Researcher: Which surface of the target does this binder cover?

Modeller: The target is phosphoribosylglycinamide formyltransferase from Negativicutes. The 84-residue minibinder covers a strand, the neighbouring helical faces and the adjoining loops. Structures and binding changes alike are computed here, not measured in a lab.

Researcher: The target sequence is: MTGEELALEIRKLLLIEGNISETQAAKLIGMSQQNFSQKLKSGTLRYSEVNKLLNALGYEITWNKTKSPNND

The starting binder is: SNGFYIIRFKVRRKGDDDDDENYVSSSELDEILSGFPGVLVLFLELAKDKKTGKYTAFLFIKFANKKDAKKAKKKLEKALKKKS

Backbone model:
Amino acid sequence: MTGEELALEIRKLLLIEGNISETQAAKLIGMSQQNFSQKLKSGTLRYSEVNKLLNALGYEITWNKTKSPNND
Amino acid sequence: SNGFYIIRFKVRRKGDDDDDENYVSSSELDEILSGFPGVLVLFLELAKDKKTGKYTAFLFIKFANKKDAKKAKKKLEKALKKKS
């Protein structure tokens, strides 16, 4: 799993939530577009940065025990 | 190998009223994960809930090492246990 795959999934979410550009997404989390784009490419987005984006889009991160017998 | 350092989180829409499950909230996660400065988002997996037609996701976080992941998981389990 690479930064390209993460970037693709984030772009899918941005499209679903209203065709939001990378520039708009960067603004939502207080990051320059240049920095955001580089972090997407390199797979260096931190939890706090993705959490901020998700919160801005109306989502929240939670945790519960997984029932799956396989570790992912 | 990489599976040992990874924890999977659930991403859900805010304000869903059908949330009767015990879970570690976003604010609790922020506190727990603030102690692990090396954590990066590894992957986001989008899913569509067939019942509601709404999107959910799983978020995968890679820790710097196995020790950190074990520590984080113990804290997550402790936080979850307090809710029951």

How do they fit together?

Modeller: The binder's first strand pairs with target Glu60 and Thr62, and its second strand bonds to the backbone of target Leu45. Binder side chains gather around target Tyr47, Tyr59, Ile61 and Trp63. Each candidate carries substitutions in the binder and is compared with the parent, the best design so far.

Researcher: What's the binding outcome of V24Y, S25F and V41L?

Modeller: A large predicted reduction. In the parent, binder Val24 lies against target Trp63, binder Ser25 grazes target Ile61, and binder Val41 fits against target Leu6 and Val50. Both valines also make backbone hydrogen bonds to the target. Larger side chains may crowd these close approaches, but the candidate has no reliable placement to show it.

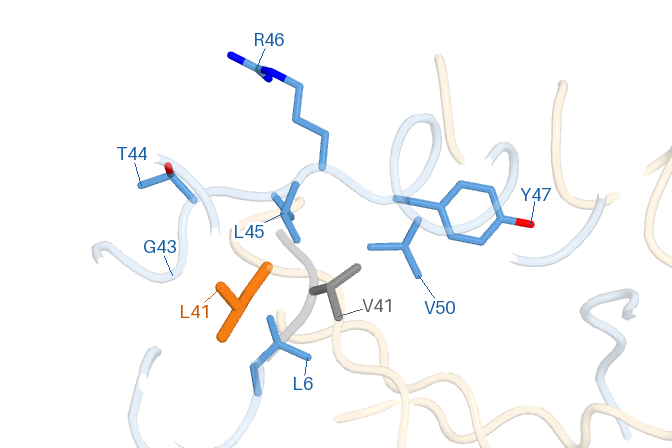
V41L overlaid on the parent's pose near target Leu6, Leu45 and Val50, with the old side chain gray, the new one orange and target residues blue. Here and below, any dashes link polar atoms that lie close in one sampled model; a bond that most other predictions lack is treated as absent in the text.

Researcher: Would R8H, Y23V and L29Q hurt how this binder sticks?

Modeller: Yes, they're predicted to hurt badly. Binder His8 stays peripheral and Val23 still meets target Thr62. In the binder's first helix, Gln29 keeps leucine's packing partners and adds hydrogen bonds to target Tyr47 and Ile61, while binder Asp30 loses its bond to target Asn51. The new bonds may not repay the cost of burying a polar amide.

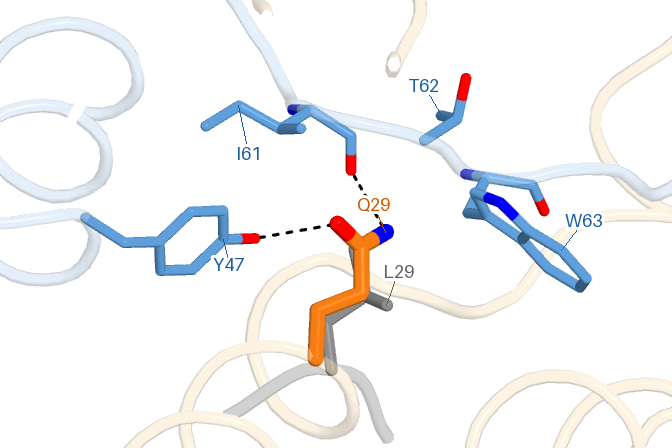
L29Q beside target Tyr47, Ile61 and Thr62.

Researcher: Gain, loss or no change from R8T, P37W and L46M?

Modeller: A predicted loss. Binder position 8 remains marginal, and Trp37, in a loop, finds no lasting partner. On the second strand, binder Met46 keeps leucine's contact with target Leu13 but drops target Lys12, so it may cover that helix less well.

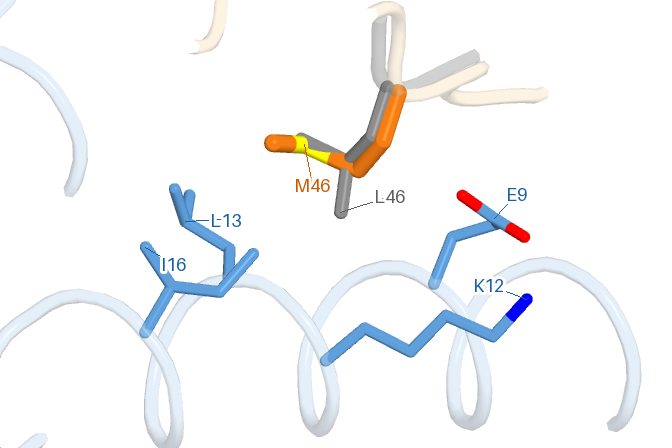
L46M beside target Glu9, Lys12 and Leu13.

Researcher: Would you expect F9W, V24I and V41Y to loosen the binder's hold?

Modeller: Yes, I'd expect it to loosen greatly. Binder Phe9 normally rests on target Ile61 and Trp63, and both valines sit where the two backbones meet. Enlarging all three could overfill the interface, though the new contacts are too uncertain to describe.

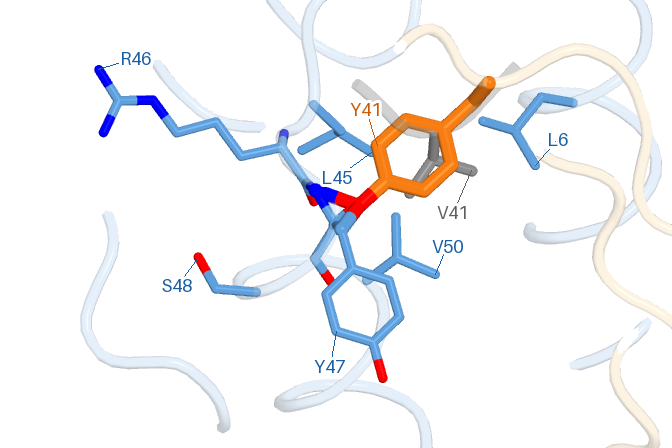
V41Y beside target Leu6, Leu45 and Val50.

Researcher: Are V11Y, L44K and Y55L expected to enhance or reduce affinity?

Modeller: They're expected to reduce it sharply. Binder Tyr11 keeps target Leu54 and Tyr59 as partners and adds Ile61, and binder Lys44 forms a salt bridge with target Glu9. However, binder Leu55 loses tyrosine's contact with target Ile16, and hydrogen bonds to target Asn55 and Asn64 disappear. Those losses may outweigh the additions.

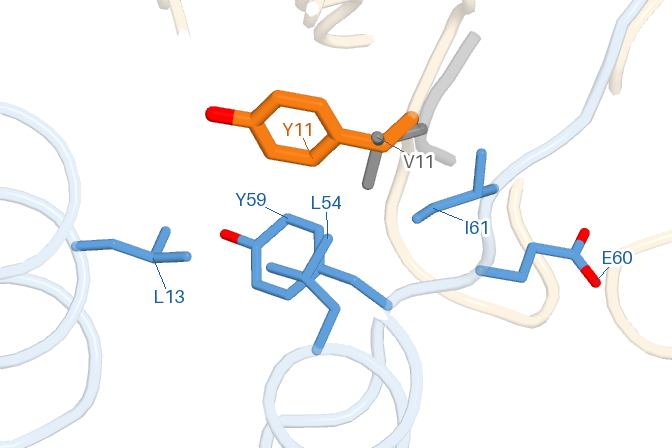
V11Y beside target Leu54, Tyr59 and Ile61.

Researcher: What happens to binding with V11D, R13K and L40E?

Modeller: A predicted reduction. Binder Asp11 gives up valine's hydrophobic contacts. Binder Lys13, though still positive, loses arginine's salt bridge to target Glu17 and hydrogen bond to target Tyr59. Binder Glu40 only skims target Thr44 and Arg46, where leucine packs. The binder shifts and loses strand pairing, perhaps partly because a charge suits the nonpolar site at position 11 poorly.

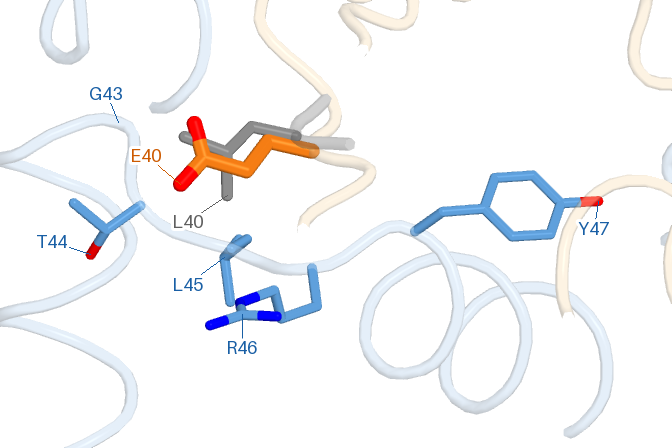
L40E beside target Thr44, Arg46 and Tyr47.

Researcher: Would V11L, L44G and L76V hurt binding?

Modeller: Yes, severely, according to the prediction. In the parent, these positions touch target Leu54 and Tyr59, Glu9, and Trp63, respectively. No dependable bound arrangement emerges for the candidate. Glycine may destabilize the binder's second strand, and valine suits a helix less well than leucine does.

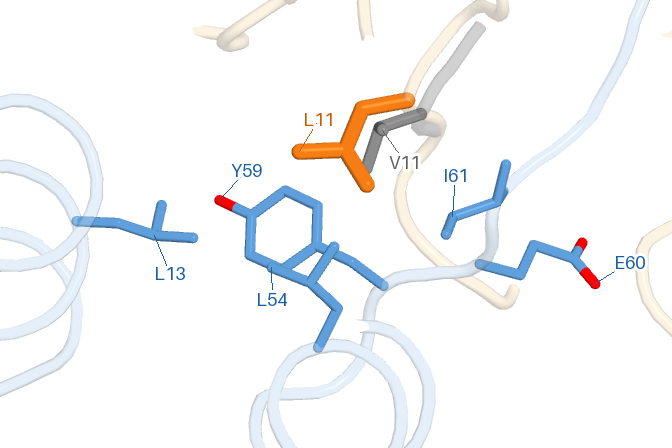
V11L beside target Leu13, Leu54 and Tyr59.

Researcher: Gain, loss or no change from L40K, L44W and L76N?

Modeller: A large computed loss. Three binder leucines that touch the target are replaced, and the new pose is uncertain. Binder Lys40 might repel target Arg46, binder Trp44 might crowd target Glu9, and polar Asn76 seems a poor partner for target Trp63.

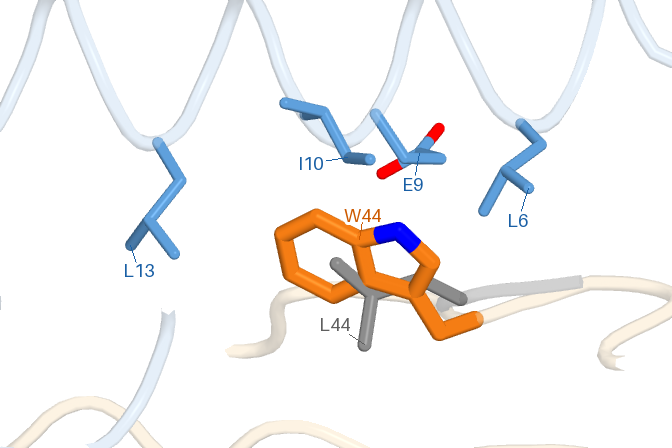
L44W beside target Leu6, Glu9 and Ile10.

Researcher: Would Y23I, V41Y and L76H loosen the hold?

Modeller: Yes, the modelled hold loosens greatly, so the starting design remains the parent. The original residues meet target Thr62, Leu6, Val50 and Trp63, but their replacements cannot be placed with confidence. Each candidate that enlarges binder Val41 fares badly, suggesting limited room, although other substitutions always come along.

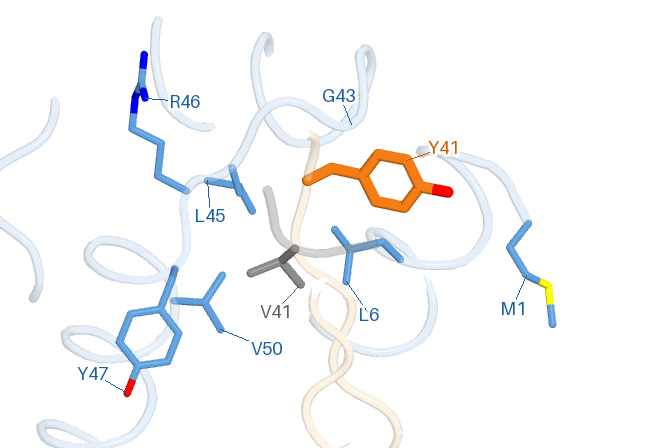
V41Y overlaid on the parent's pose near target Leu6, Leu45 and Val50.

Researcher: Should P37D, L42D and L76M enhance or reduce affinity?

Modeller: They're expected to enhance it, and this candidate becomes the parent. Binder Asp37 has no steady partner, and Asp42, like the leucine it replaces, only brushes target Met1 and Leu6. In the second helix, binder Met76 keeps the contact with target Trp63. Binder Leu29 and Lys73 now reach that ring too, while binder Leu80 trades it for target Lys65 and binder Leu44 leaves target Glu9. Flexible methionine may let its neighbours settle around the tryptophan, but the aspartates could also contribute.

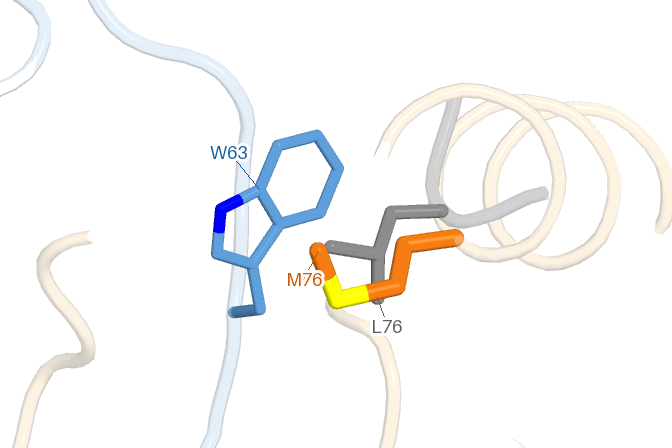
L76M beside target Trp63.

Researcher: On that parent, what's the outcome of Y23F, F60V and E77L?

Modeller: A predicted reduction in binding. Binder Phe23 keeps target Thr62, and binder Leu77 keeps target Trp63 while adding Lys65. Binder position 60 has no steady target contact either way, yet binder Phe43 loses target Glu5 and Glu9. Shrinking Phe60 may disturb the binder's own packing.

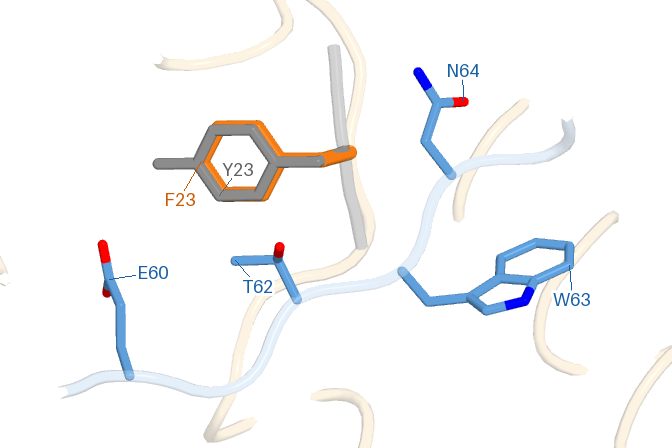
Y23F beside target Glu60, Thr62 and Asn64.

Researcher: Would R8K, S25I and L46K hurt how it sticks?

Modeller: Yes, they're predicted to hurt a great deal. Binder Lys8 picks up target Ser68 and Pro69, and binder position 25 stays marginal. Binder Lys46 loses leucine's packing against target Lys12 and Leu13, plausibly because a positive charge is unwelcome beside another lysine and a nonpolar side chain.

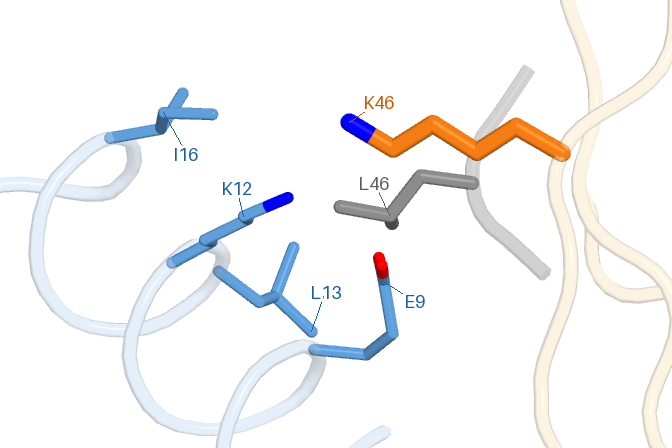
L46K beside target Lys12, Leu13 and Ile16.

Researcher: Gain, loss or no change from L29F, L40E and F43Y?

Modeller: A large predicted loss. Binder Phe29 gains target Tyr47 but leaves Thr62 and Trp63. Binder Glu40 loses target Thr44 and Arg46, and binder Tyr43 loses target Met1 and Leu6. Backbone bonds to target Leu45 and Tyr47 also vanish, suggesting that this edge of the interface peels away.

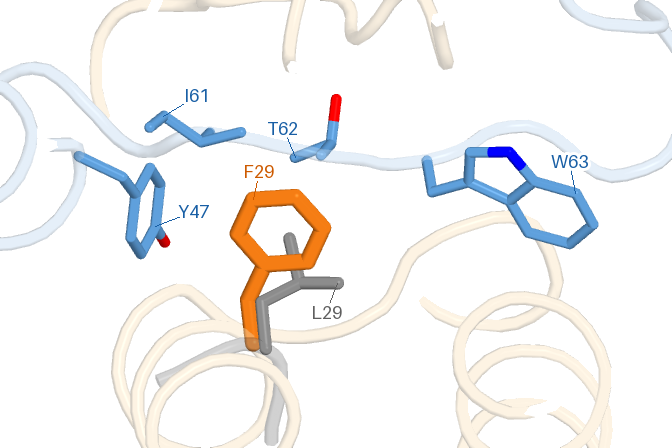
L29F beside target Tyr47, Ile61 and Trp63.

Researcher: Would you expect K10R, L33V and F60V to loosen the hold?

Modeller: Yes, I'd expect a much looser hold. Binder Arg10 still pairs with the backbone of target Thr62, and binder Val33 still touches target Tyr47. Elsewhere, binder Val39 loses its backbone bond to that tyrosine, and binder Leu40 leaves target Arg46. Both candidates with F60V do worse, which fits a structural role for the phenylalanine without proving one.

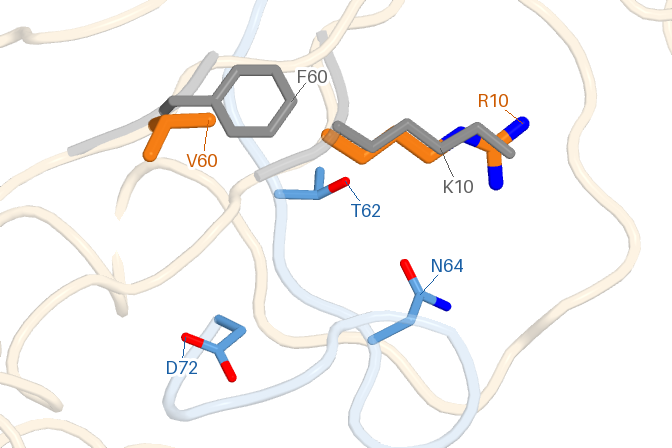
K10R and F60V, shown with target Thr62 and Asn64.

Researcher: Are D42Y, L46P and L80Q expected to enhance or reduce affinity?

Modeller: They're expected to reduce it greatly. In the parent, binder Asp42 is peripheral, Leu46 meets target Lys12 and Leu13, and binder Leu80 meets target Asn64 and Lys65. Proline lacks a backbone amide hydrogen and could disrupt the second strand, but there is no trustworthy pose to confirm this.

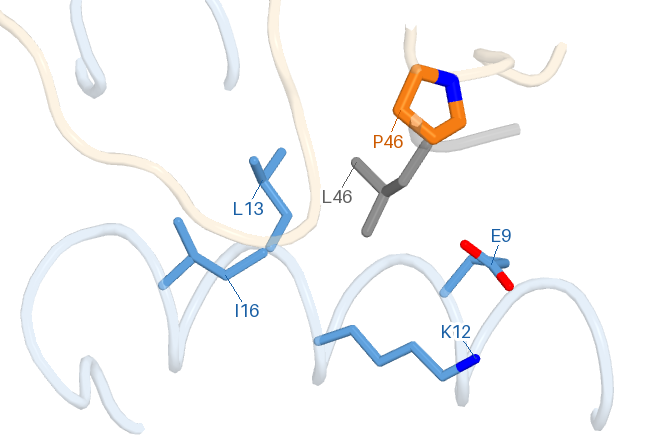
L46P overlaid on the parent's pose near target Glu9, Lys12 and Leu13.

Researcher: What's the binding outcome of A57I, I61L and K62R?

Modeller: A predicted improvement, so these third-strand substitutions are kept. Binder Ile57 reaches target Tyr59, where alanine makes no steady contact. Binder Leu61 stays against target Tyr47, and binder position 62 remains off the interface. Binder Arg12 swaps its salt bridge with target Glu60 for a hydrogen bond to target Thr62. Extra hydrophobic cover on target Tyr59 is a plausible cause, though no candidate isolates it.

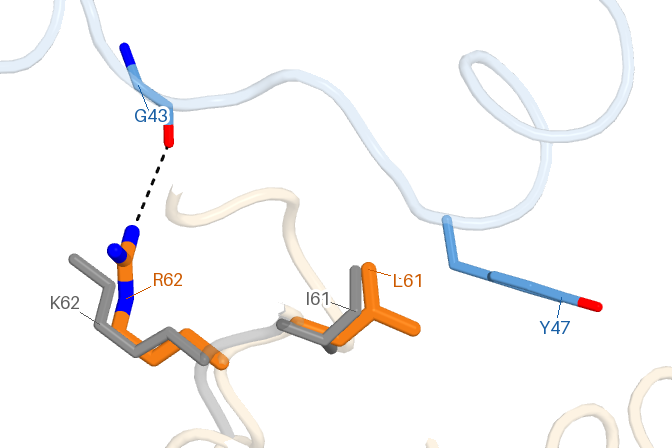
I61L and K62R, shown with target Gly43 and Tyr47.

Researcher: Which design comes out best overall?

Modeller: That candidate, carrying P37D, L42D, A57I, I61L, K62R and L76M. It is predicted to bind far better than the start, with a confidently modelled interface. Its sequence is: SNGFYIIRFKVRRKGDDDDDENYVSSSELDEILSGFDGVLVDFLELAKDKKTGKYTIFLFLRFANKKDAKKAKKKMEKALKKKS

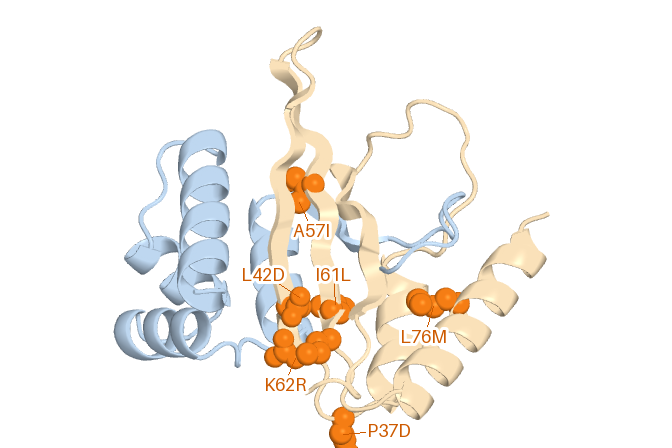
The whole final complex, with the target pale blue, the binder pale orange and side chains that differ from the start as orange spheres.

Researcher: What does this target want from a binder?

Modeller: The predictions favor backbone pairing along two stretches: binder Lys10, Arg12, Lys14, Val24 and Ser26 with target Gly58 through Trp63, and binder Val39 and Val41 with target Tyr47 and Leu45.

Around those bonds they favor closely fitted, mostly nonpolar side chains. Binder Phe9, Val24, Leu29 and Met76 surround target Trp63. Binder Val11 and Ile57 cover target Tyr59, binder Leu33 and Leu61 meet target Tyr47, and binder Leu46 and Tyr55 lie along the target's first helix. Binder Arg13 adds a salt bridge to target Glu17, and aspartates are accepted at peripheral binder positions 37 and 42.

Because the substitutions come in groups, the cautions are inferences. In the binder, the predictions argue against extra bulk at 11, 24 and 41, charge at 11, 40 and 46, glycine or proline in the second strand, and shrinking Phe60. They favor adding contacts while keeping the backbone pairing intact.